# Side-chain variation in a minibinder against a DUF2195 protein

The target was a DUF2195 domain-containing protein from Burkholderiales, and the sequence used may represent a single domain of it.

Target sequence: MNRYAISAALLAGSAFAAHADQITFQNDLSACASITATKTSTESNVVWANTRVQLRKSIGECGCLSALATYTSSVNRGGVRQVLQEGLIDLGSGGERKLVLATDPALVANKEVRVRLACTGPL

The binding site lay across several β-strands and their adjoining loops, where it was engaged by a 66-residue minibinder.

Starting binder sequence: MLTAEELAKIIIKIMKEEGGLKVILSKGNQIQIFRFNPDYDYTDEEIEVKVRQLKNLLKVFVDDLQ

Computed backbone of the complex, before any changes:
């Protein structure tokens, strides 16, 4: 058992209030942009993901009609995919993006959260 | 002074009555869409969930709201 990693307070991202176990990205725009999660946090009962976006090319080259993309967060509940949150993300440039995953930490507790990134459809 | 919960209830009531409204919350470079289908027959429990969801978003996106 590796006790050095456990003993480090900084490695103890072990504050175990209800939070997502893992974030998985379903990136429909992967030819144009990449997205990774850097951390999650909870503030005022809202669960956030800090992410980093890197553009290879304009998402217009992936068929999008604008630089605004849509993301959704979802969990599997009883074999059914349930969407928790939807938002817009500006992919006109790369950089850090903070995404709402849920508005109730209990919804993501001990669950894999899937984040889908896709072109924005009609509003 | 309105609380986030009181404001969420007012907004939900308006969205039920008027239809065709959507709520977009923007702060810095973050944009959230709050969806409410006025044609869906929500149960009271489902309405309470919608109010809680909107309340939590309002607390983050609107300054000085309790």
């Amino acid at each position: 058992m590796n006790r050095y990693a456990i003993s480090a307070a900084l490695l103890a991202g072990s504050a175990f209030a209800a939070h997502a176990d893992q974030i998985t990205f379903q990136n429909d725009l992967s030819a144009c942009a990449s997205i990774t999660a850097t951390k999650t946090s909870t503030e005022s009962n809202v669960v956030w993901a800090n992410t980093r976006v890197q553009l290879r090319k304009s998402i217009g080259e992936c068929g999008c009609l604008s630089a605004l993309a849509t993301y959704t967060s979802s969990v599997n509940r009883g074999g059914v995919r349930q969407v928790l949150q939807e938002g817009l993300i500006d992919l006109g440039s790369g950089g850090e993006r903070k995404l709402v995953l849920a508005t109730d930490p209990a919804l993501v507790a001990n669950k894999e959260v899937r984040v889908r990134l896709a072109c924005t459809g009609p509003l | 002074m309105l609380t986030a919960e009181e404001l969420a209830k007012i907004i939900i009531k308006i969205m039920k009555e008027e239809g065709g409204l959507k709520v977009i919350l923007s702060k810095g470079n973050q944009i959230q869409i709050f969806r409410f289908n006025p044609d869906y027959d929500y149960t009271d429990e489902e309405i309470e969930v919608k109010v809680r969801q909107l309340k939590n978003l309002l607390k983050v996106f609107v300054d000085d709201l309790q």

The binder's second strand paired with a target strand through backbone hydrogen bonds to the target's Glu86 and Leu88, while its second helix rested against the target's Val46, Trp48 and Thr103. All structures and binding outcomes described here were computed rather than measured. Each mutant was built from, and compared with, the best design up to that point, termed the current lead.

## The binder's strands

The first swap, Q32A, removed a second-strand glutamine that hydrogen-bonded to the target's Tyr71 and Gln85 and lay against Val100. With this swap, the binder was predicted to bind far better, and the mutant became the current lead. Ala32 only grazed the target's Gln85, Glu86 and Gly87, but its neighbours gained contacts: Gln30 met the target's Lys98, and Ile33 added a backbone hydrogen bond to Gln85 and a contact with Gly87. The smaller side chain probably let the paired strands settle more closely together.

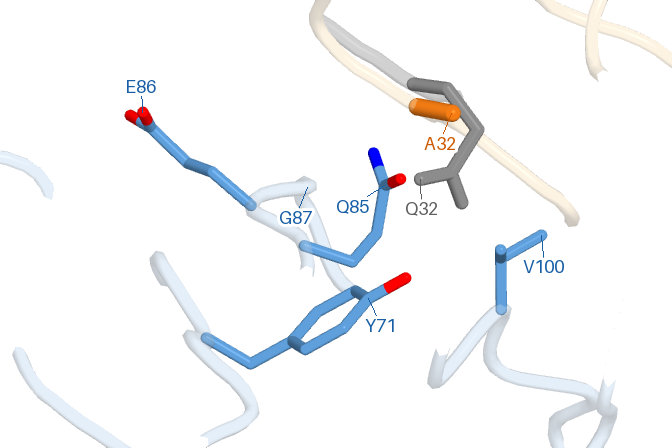
Q32A beside the target's Tyr71, Gln85, Glu86, Gly87 and Val100, with the old side chain in gray, the new one in orange and target residues in blue. The close-ups each come from a single predicted structure, whose polar contacts are dashed; the text goes by what most predictions agree on, which may be fewer bonds.

K22R replaced a first-strand lysine that just reached the target's Leu123. The computed binding call was no appreciable change, and the current lead was kept. Arg22 rested on Leu123 and hydrogen-bonded to its backbone, but contacts with this loop residue apparently counted for little.

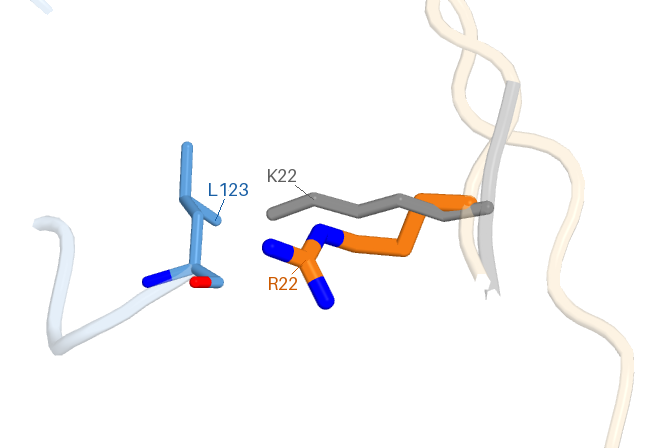
K22R near the target's Leu123.

I31L altered a residue that both lay against the target's Leu88 and shared a backbone hydrogen bond with it. The predicted verdict for binding was impairment, so Ile31 stayed. Leu31 preserved both interactions, and the contacts therefore did not explain the loss.

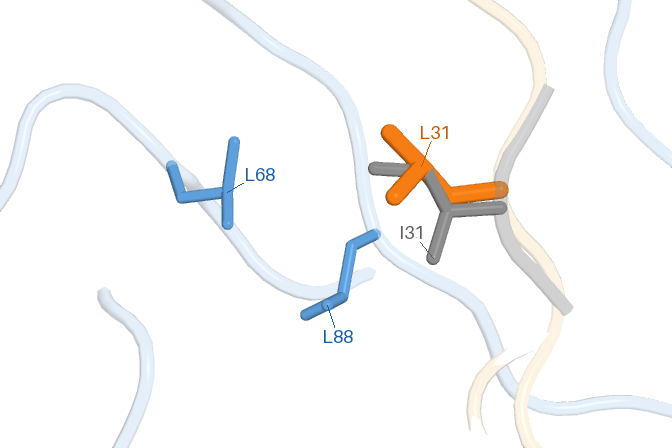
I31L with the target's Leu68 and Leu88.

## The second helix and the paired strand

R35M and F61Y were made together, replacing the binder's Arg35, which formed a salt bridge with the target's Glu86, and Phe61, which sat on the target's Trp48 and Val100. With both swaps on the binder, modelled binding was far down against the current lead. No reliable bound arrangement emerged, and the mutant was discarded. Losing the charge pair or pushing a hydroxyl into a nonpolar contact could each have been responsible.

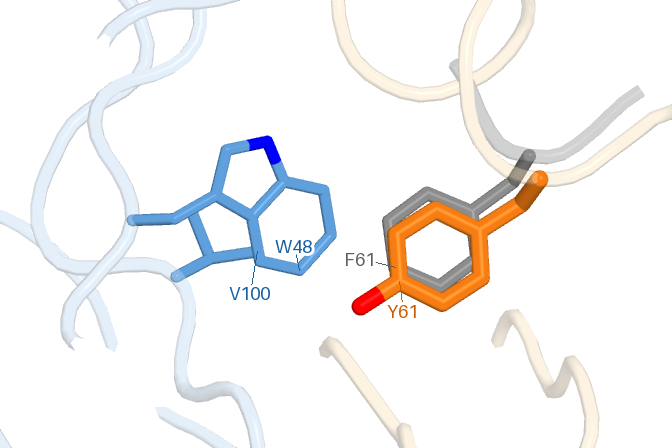
F61Y with the target's Trp48 and Val100.

N56T and F61Q both fell in the second helix, where Asn56 touched the target's Thr103 and hydrogen-bonded to its backbone, and Phe61 met Trp48 and Val100. When the pair was tried, predicted binding dropped sharply, and neither swap was kept. Again the binder could not be placed with confidence. Both double mutants had lost Phe61, which suggested that its ring mattered, although neither isolated it.

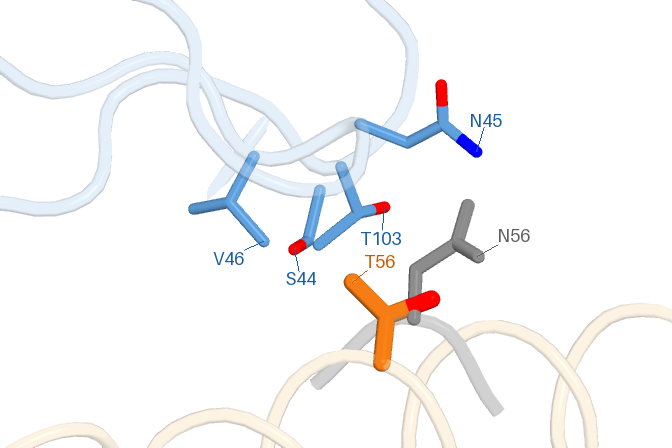
N56T with the target's Ser44, Asn45, Val46 and Thr103.

A32I enlarged the alanine that skimmed the target's Gln85, Glu86 and Gly87. This mutant was a far weaker predicted hit than the current lead and was set aside. Ile32 reached the target's Val100, as glutamine had, and the binder's Gln53 gained a contact with Thr103. Since polar and nonpolar residues had both fared much worse than alanine, bulk was the likely problem at position 32.

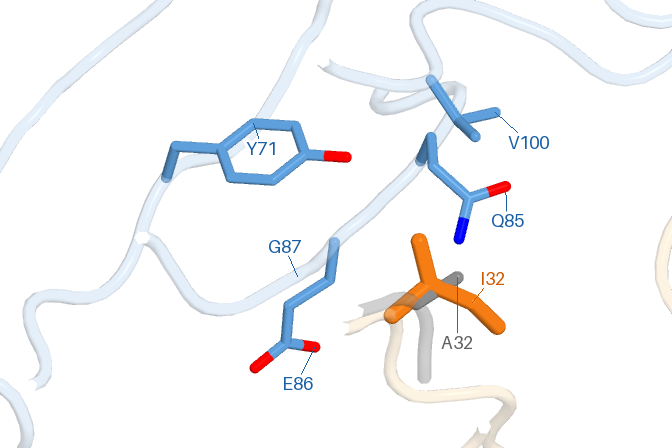
A32I among the target's Tyr71, Gln85, Glu86, Gly87 and Val100.

N56L removed the amide that hydrogen-bonded to the backbone of the target's Thr103. With this swap, the binder was expected to bind worse, and Asn56 was retained. Leu56 lay against the target's Asn45 and Thr103, while the binder's Lys22 settled on Leu123 and its Arg52 hydrogen-bonded to the Thr103 backbone. These additions apparently did not repay the loss of the asparagine's hydrogen bond, which a leucine side chain cannot form.

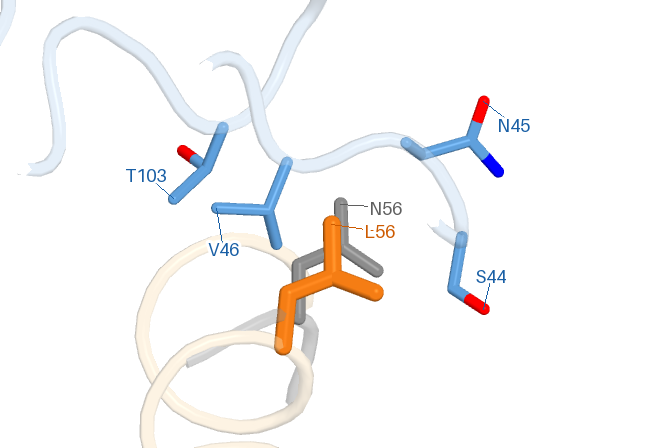
N56L with the target's Ser44, Asn45, Val46 and Thr103.

## The strands and their flanking loops

L21D and S26V changed a loop residue and a first-strand residue of the binder, neither in lasting contact with the target. The computed binding call was a gain, and this mutant became the current lead. Asp21 and Val26 made no persistent contact either, so the interface offered no explanation. Aspartate often suits exposed loops and valine favours strands, so either swap, or both, may have steadied the binder's fold.

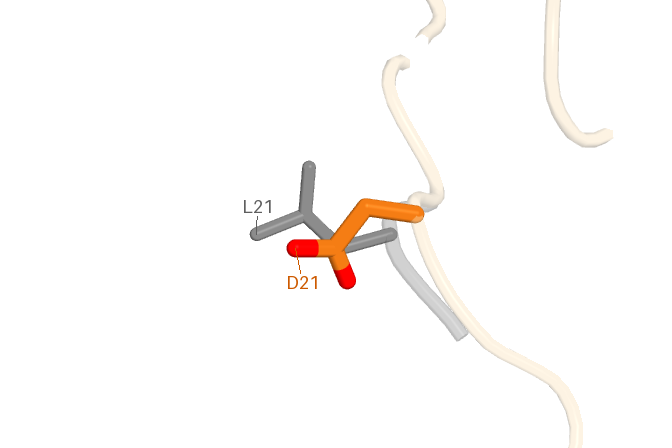
L21D, with no target residue near enough to be drawn.

The next mutant combined K22S, at a lysine then resting on the target's Leu123, with A32D, at the alanine bordering Gln85, Glu86 and Gly87. The predicted verdict for binding was severe impairment, and the pair was rejected. Ser22 lost the Leu123 contact, while Asp32 hydrogen-bonded to the target's Tyr71 and pressed against Val100. A larger, charged group in a confined space was a plausible cause, though this mutant alone could not separate the swaps.

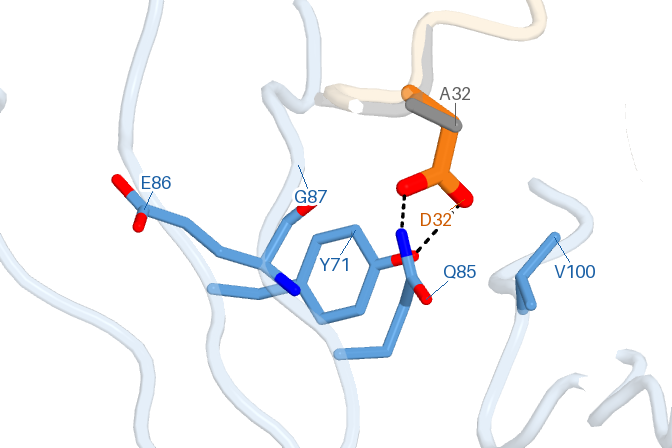
A32D among the target's Tyr71, Gln85, Glu86, Gly87 and Val100.

Q30A shortened a second-strand glutamine that leaned on the target's Lys98. With this swap on the binder, modelled binding was far up, and the mutant became the current lead. Ala30 fitted against both Trp48 and Lys98 of the target. The binder's Asn29 also gained a hydrogen bond to the Lys98 backbone, and its Leu57 met Val100. A methyl group probably suited the tryptophan ring and the lysine's aliphatic stem while allowing a closer approach.

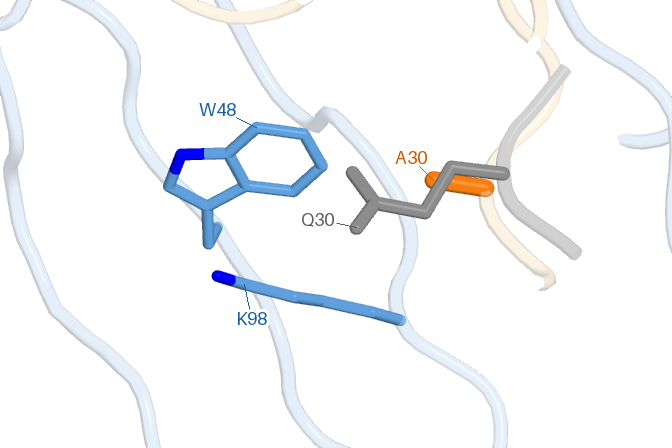
Q30A with the target's Trp48 and Lys98.

K22S was then made alone, at a point when Lys22 both touched the target's Leu123 and hydrogen-bonded to its backbone. Predicted binding held steady, and the current lead stood. Ser22 had no lasting target contact, so the Leu123 interactions appeared dispensable. This also pointed to A32D as the main cause of the earlier loss, although the background had since changed.

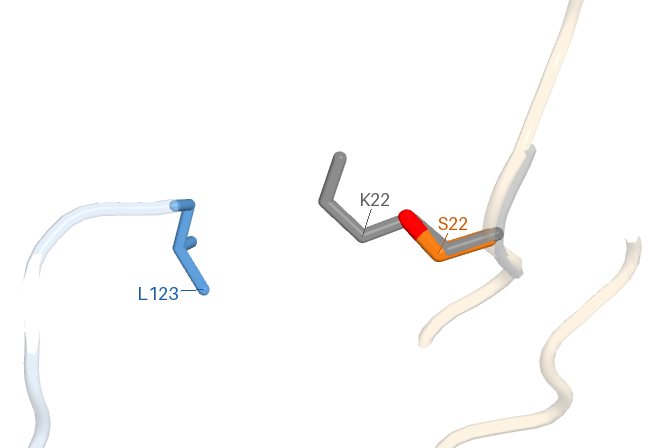
K22S near the target's Leu123.

I31M revisited the isoleucine paired with the target's Leu88. The mutant was a comparable predicted hit to the current lead and was not adopted. Met31 kept the backbone hydrogen bond and spread across the target's Leu68, Leu88, Ile89 and Asp90. The binder's Ile24 also reached Leu88, while its Lys22 let go of Leu123. The broader contact may have been offset by the cost of ordering a flexible side chain.

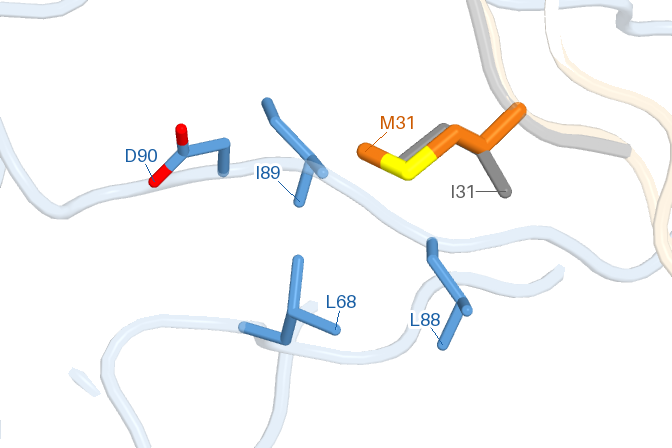
I31M with the target's Leu68, Leu88, Ile89 and Asp90.

## The helices and the margin of the site

A30G removed the methyl group lying against the target's Trp48 and Lys98, and the accompanying K59R replaced a second-helix lysine that brushed the target's Ser44. With these swaps, the binder was predicted to bind worse, and both were dropped. Gly30 kept only a faint contact with Lys98, and Arg59 remained as marginal as the lysine. Lost packing and glycine's flexibility offered the likelier explanation, but a contribution from K59R was not excluded.

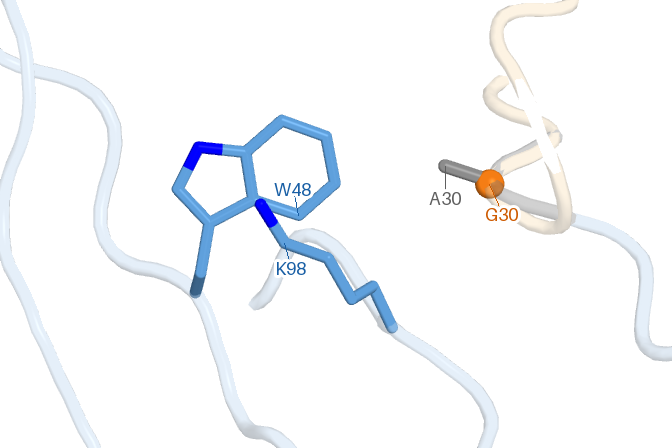
A30G with the target's Trp48 and Lys98.

K55R exchanged a second-helix lysine that had no stable contact with the target. The computed binding call was essentially no change, leaving the current lead in place. Arg55 found no partner either, consistent with a conservative swap outside the interface.

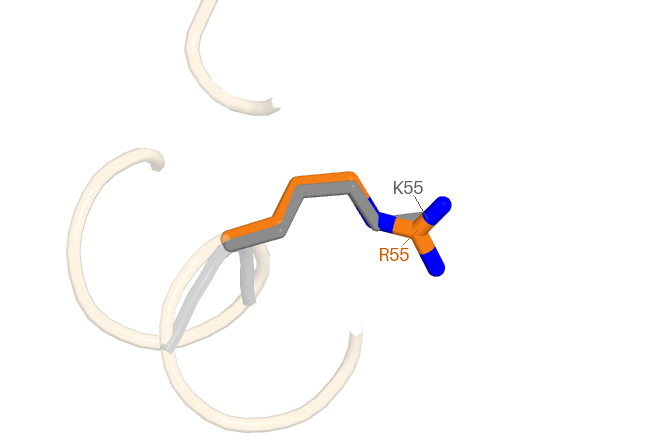
K55R, with no target residue near enough to be drawn.

E18Y and G20I altered the binder's first helix and the following loop, where neither original residue engaged the target consistently. When they were tried, modelled binding stayed about level, and they were not carried forward. Tyr18 and Ile20 were likewise unengaged, so their added nonpolar surface presumably had nothing on the target to cover.

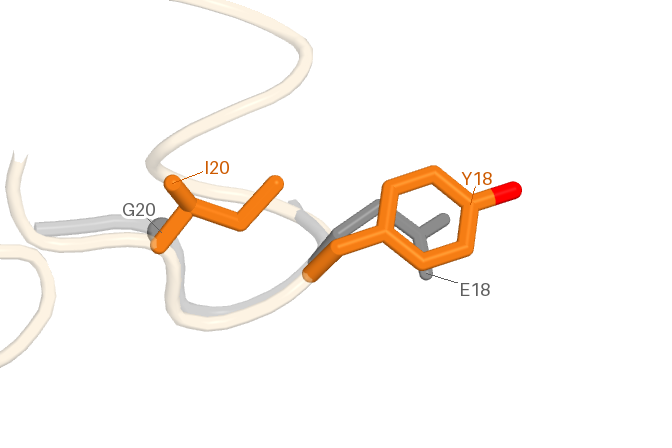
E18Y and G20I, with no target residue near enough to be drawn.

## Side chains along the paired strand

A30D put a carboxylate where alanine had met the target's Trp48 and Lys98. The predicted verdict for binding was impairment, and Ala30 stayed. Asp30 still touched Trp48 but formed no salt bridge with Lys98. The binder's Asn29 also lost its hydrogen bonds to the backbone of the target's Glu96 and Lys98, along with its contact with Arg97. The larger, charged residue probably dislodged this neighbouring loop.

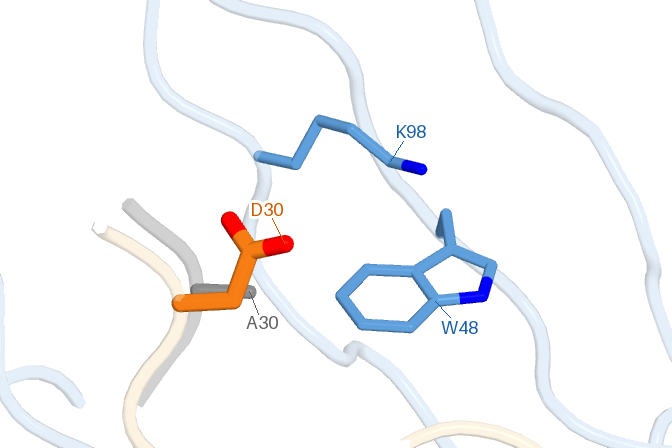
A30D with the target's Trp48 and Lys98.

I33R replaced an isoleucine that lay across the target's Glu86, Gly87 and Leu88 and made backbone hydrogen bonds to Gln85 and Glu86. This mutant was a weaker predicted hit than the current lead and was not kept. Arg33 preserved those hydrogen bonds and formed a salt bridge with Glu86, against which the binder's Arg35 now also rested. However, the contacts with Gly87 and Leu88 disappeared, as did those between the binder's Lys22 and Leu123. Nonpolar cover of the target strand seemed to be worth more than another charge pair.

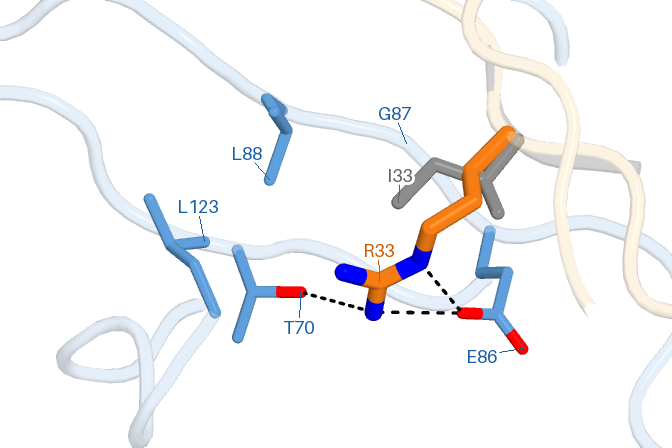
I33R with the target's Thr70, Glu86, Gly87, Leu88 and Leu123.

## The interface as a whole

The best design overall carried L21D, S26V, Q30A and Q32A. It was predicted to bind far better than the starting binder, and its interface was modelled with confidence.

Final binder sequence: MLTAEELAKIIIKIMKEEGGDKVILVKGNAIAIFRFNPDYDYTDEEIEVKVRQLKNLLKVFVDDLQ

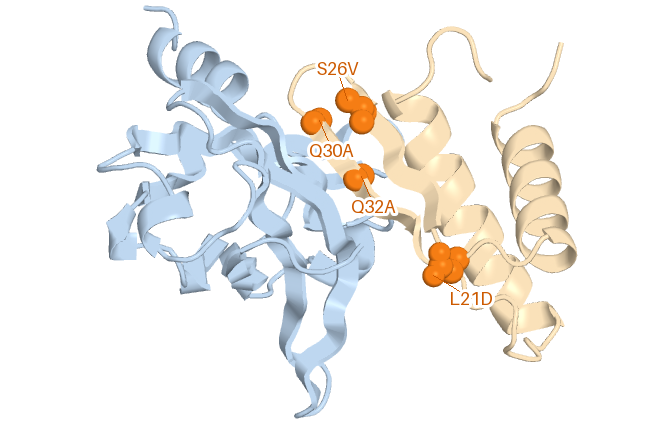
The final complex, with the target in pale blue, the binder in pale orange and the side chains changed by L21D, S26V, Q30A and Q32A as orange spheres.

The predictions favoured a binder strand paired with the target's Glu86 to Leu88, with small and larger nonpolar side chains in alternation. Alanine was preferred at binder positions 30 and 32, isoleucine or methionine over leucine at 31, and isoleucine over arginine at 33. Around this core, the best design used Asn29 and Asn56 to hydrogen-bond to the target's backbone and Arg35 to pair with Glu86. Its Leu57, Val60 and Phe61 covered the target's nonpolar patch of Val46, Trp48 and Val100. Of these surrounding positions, only Asn56 was tested alone. Away from the interface, Asp21 and Val26 were favoured as a pair, whereas binder positions 18, 20, 22 and 55 were indifferent to the swaps tried.

The predictions argued against bulk or negative charge at binder positions 30 and 32, against trading the Asn56 hydrogen bond for nonpolar contact and, less certainly, against disturbing Phe61 or Arg35. A close fit along the paired strand appeared to matter more to this target than additional side-chain contacts.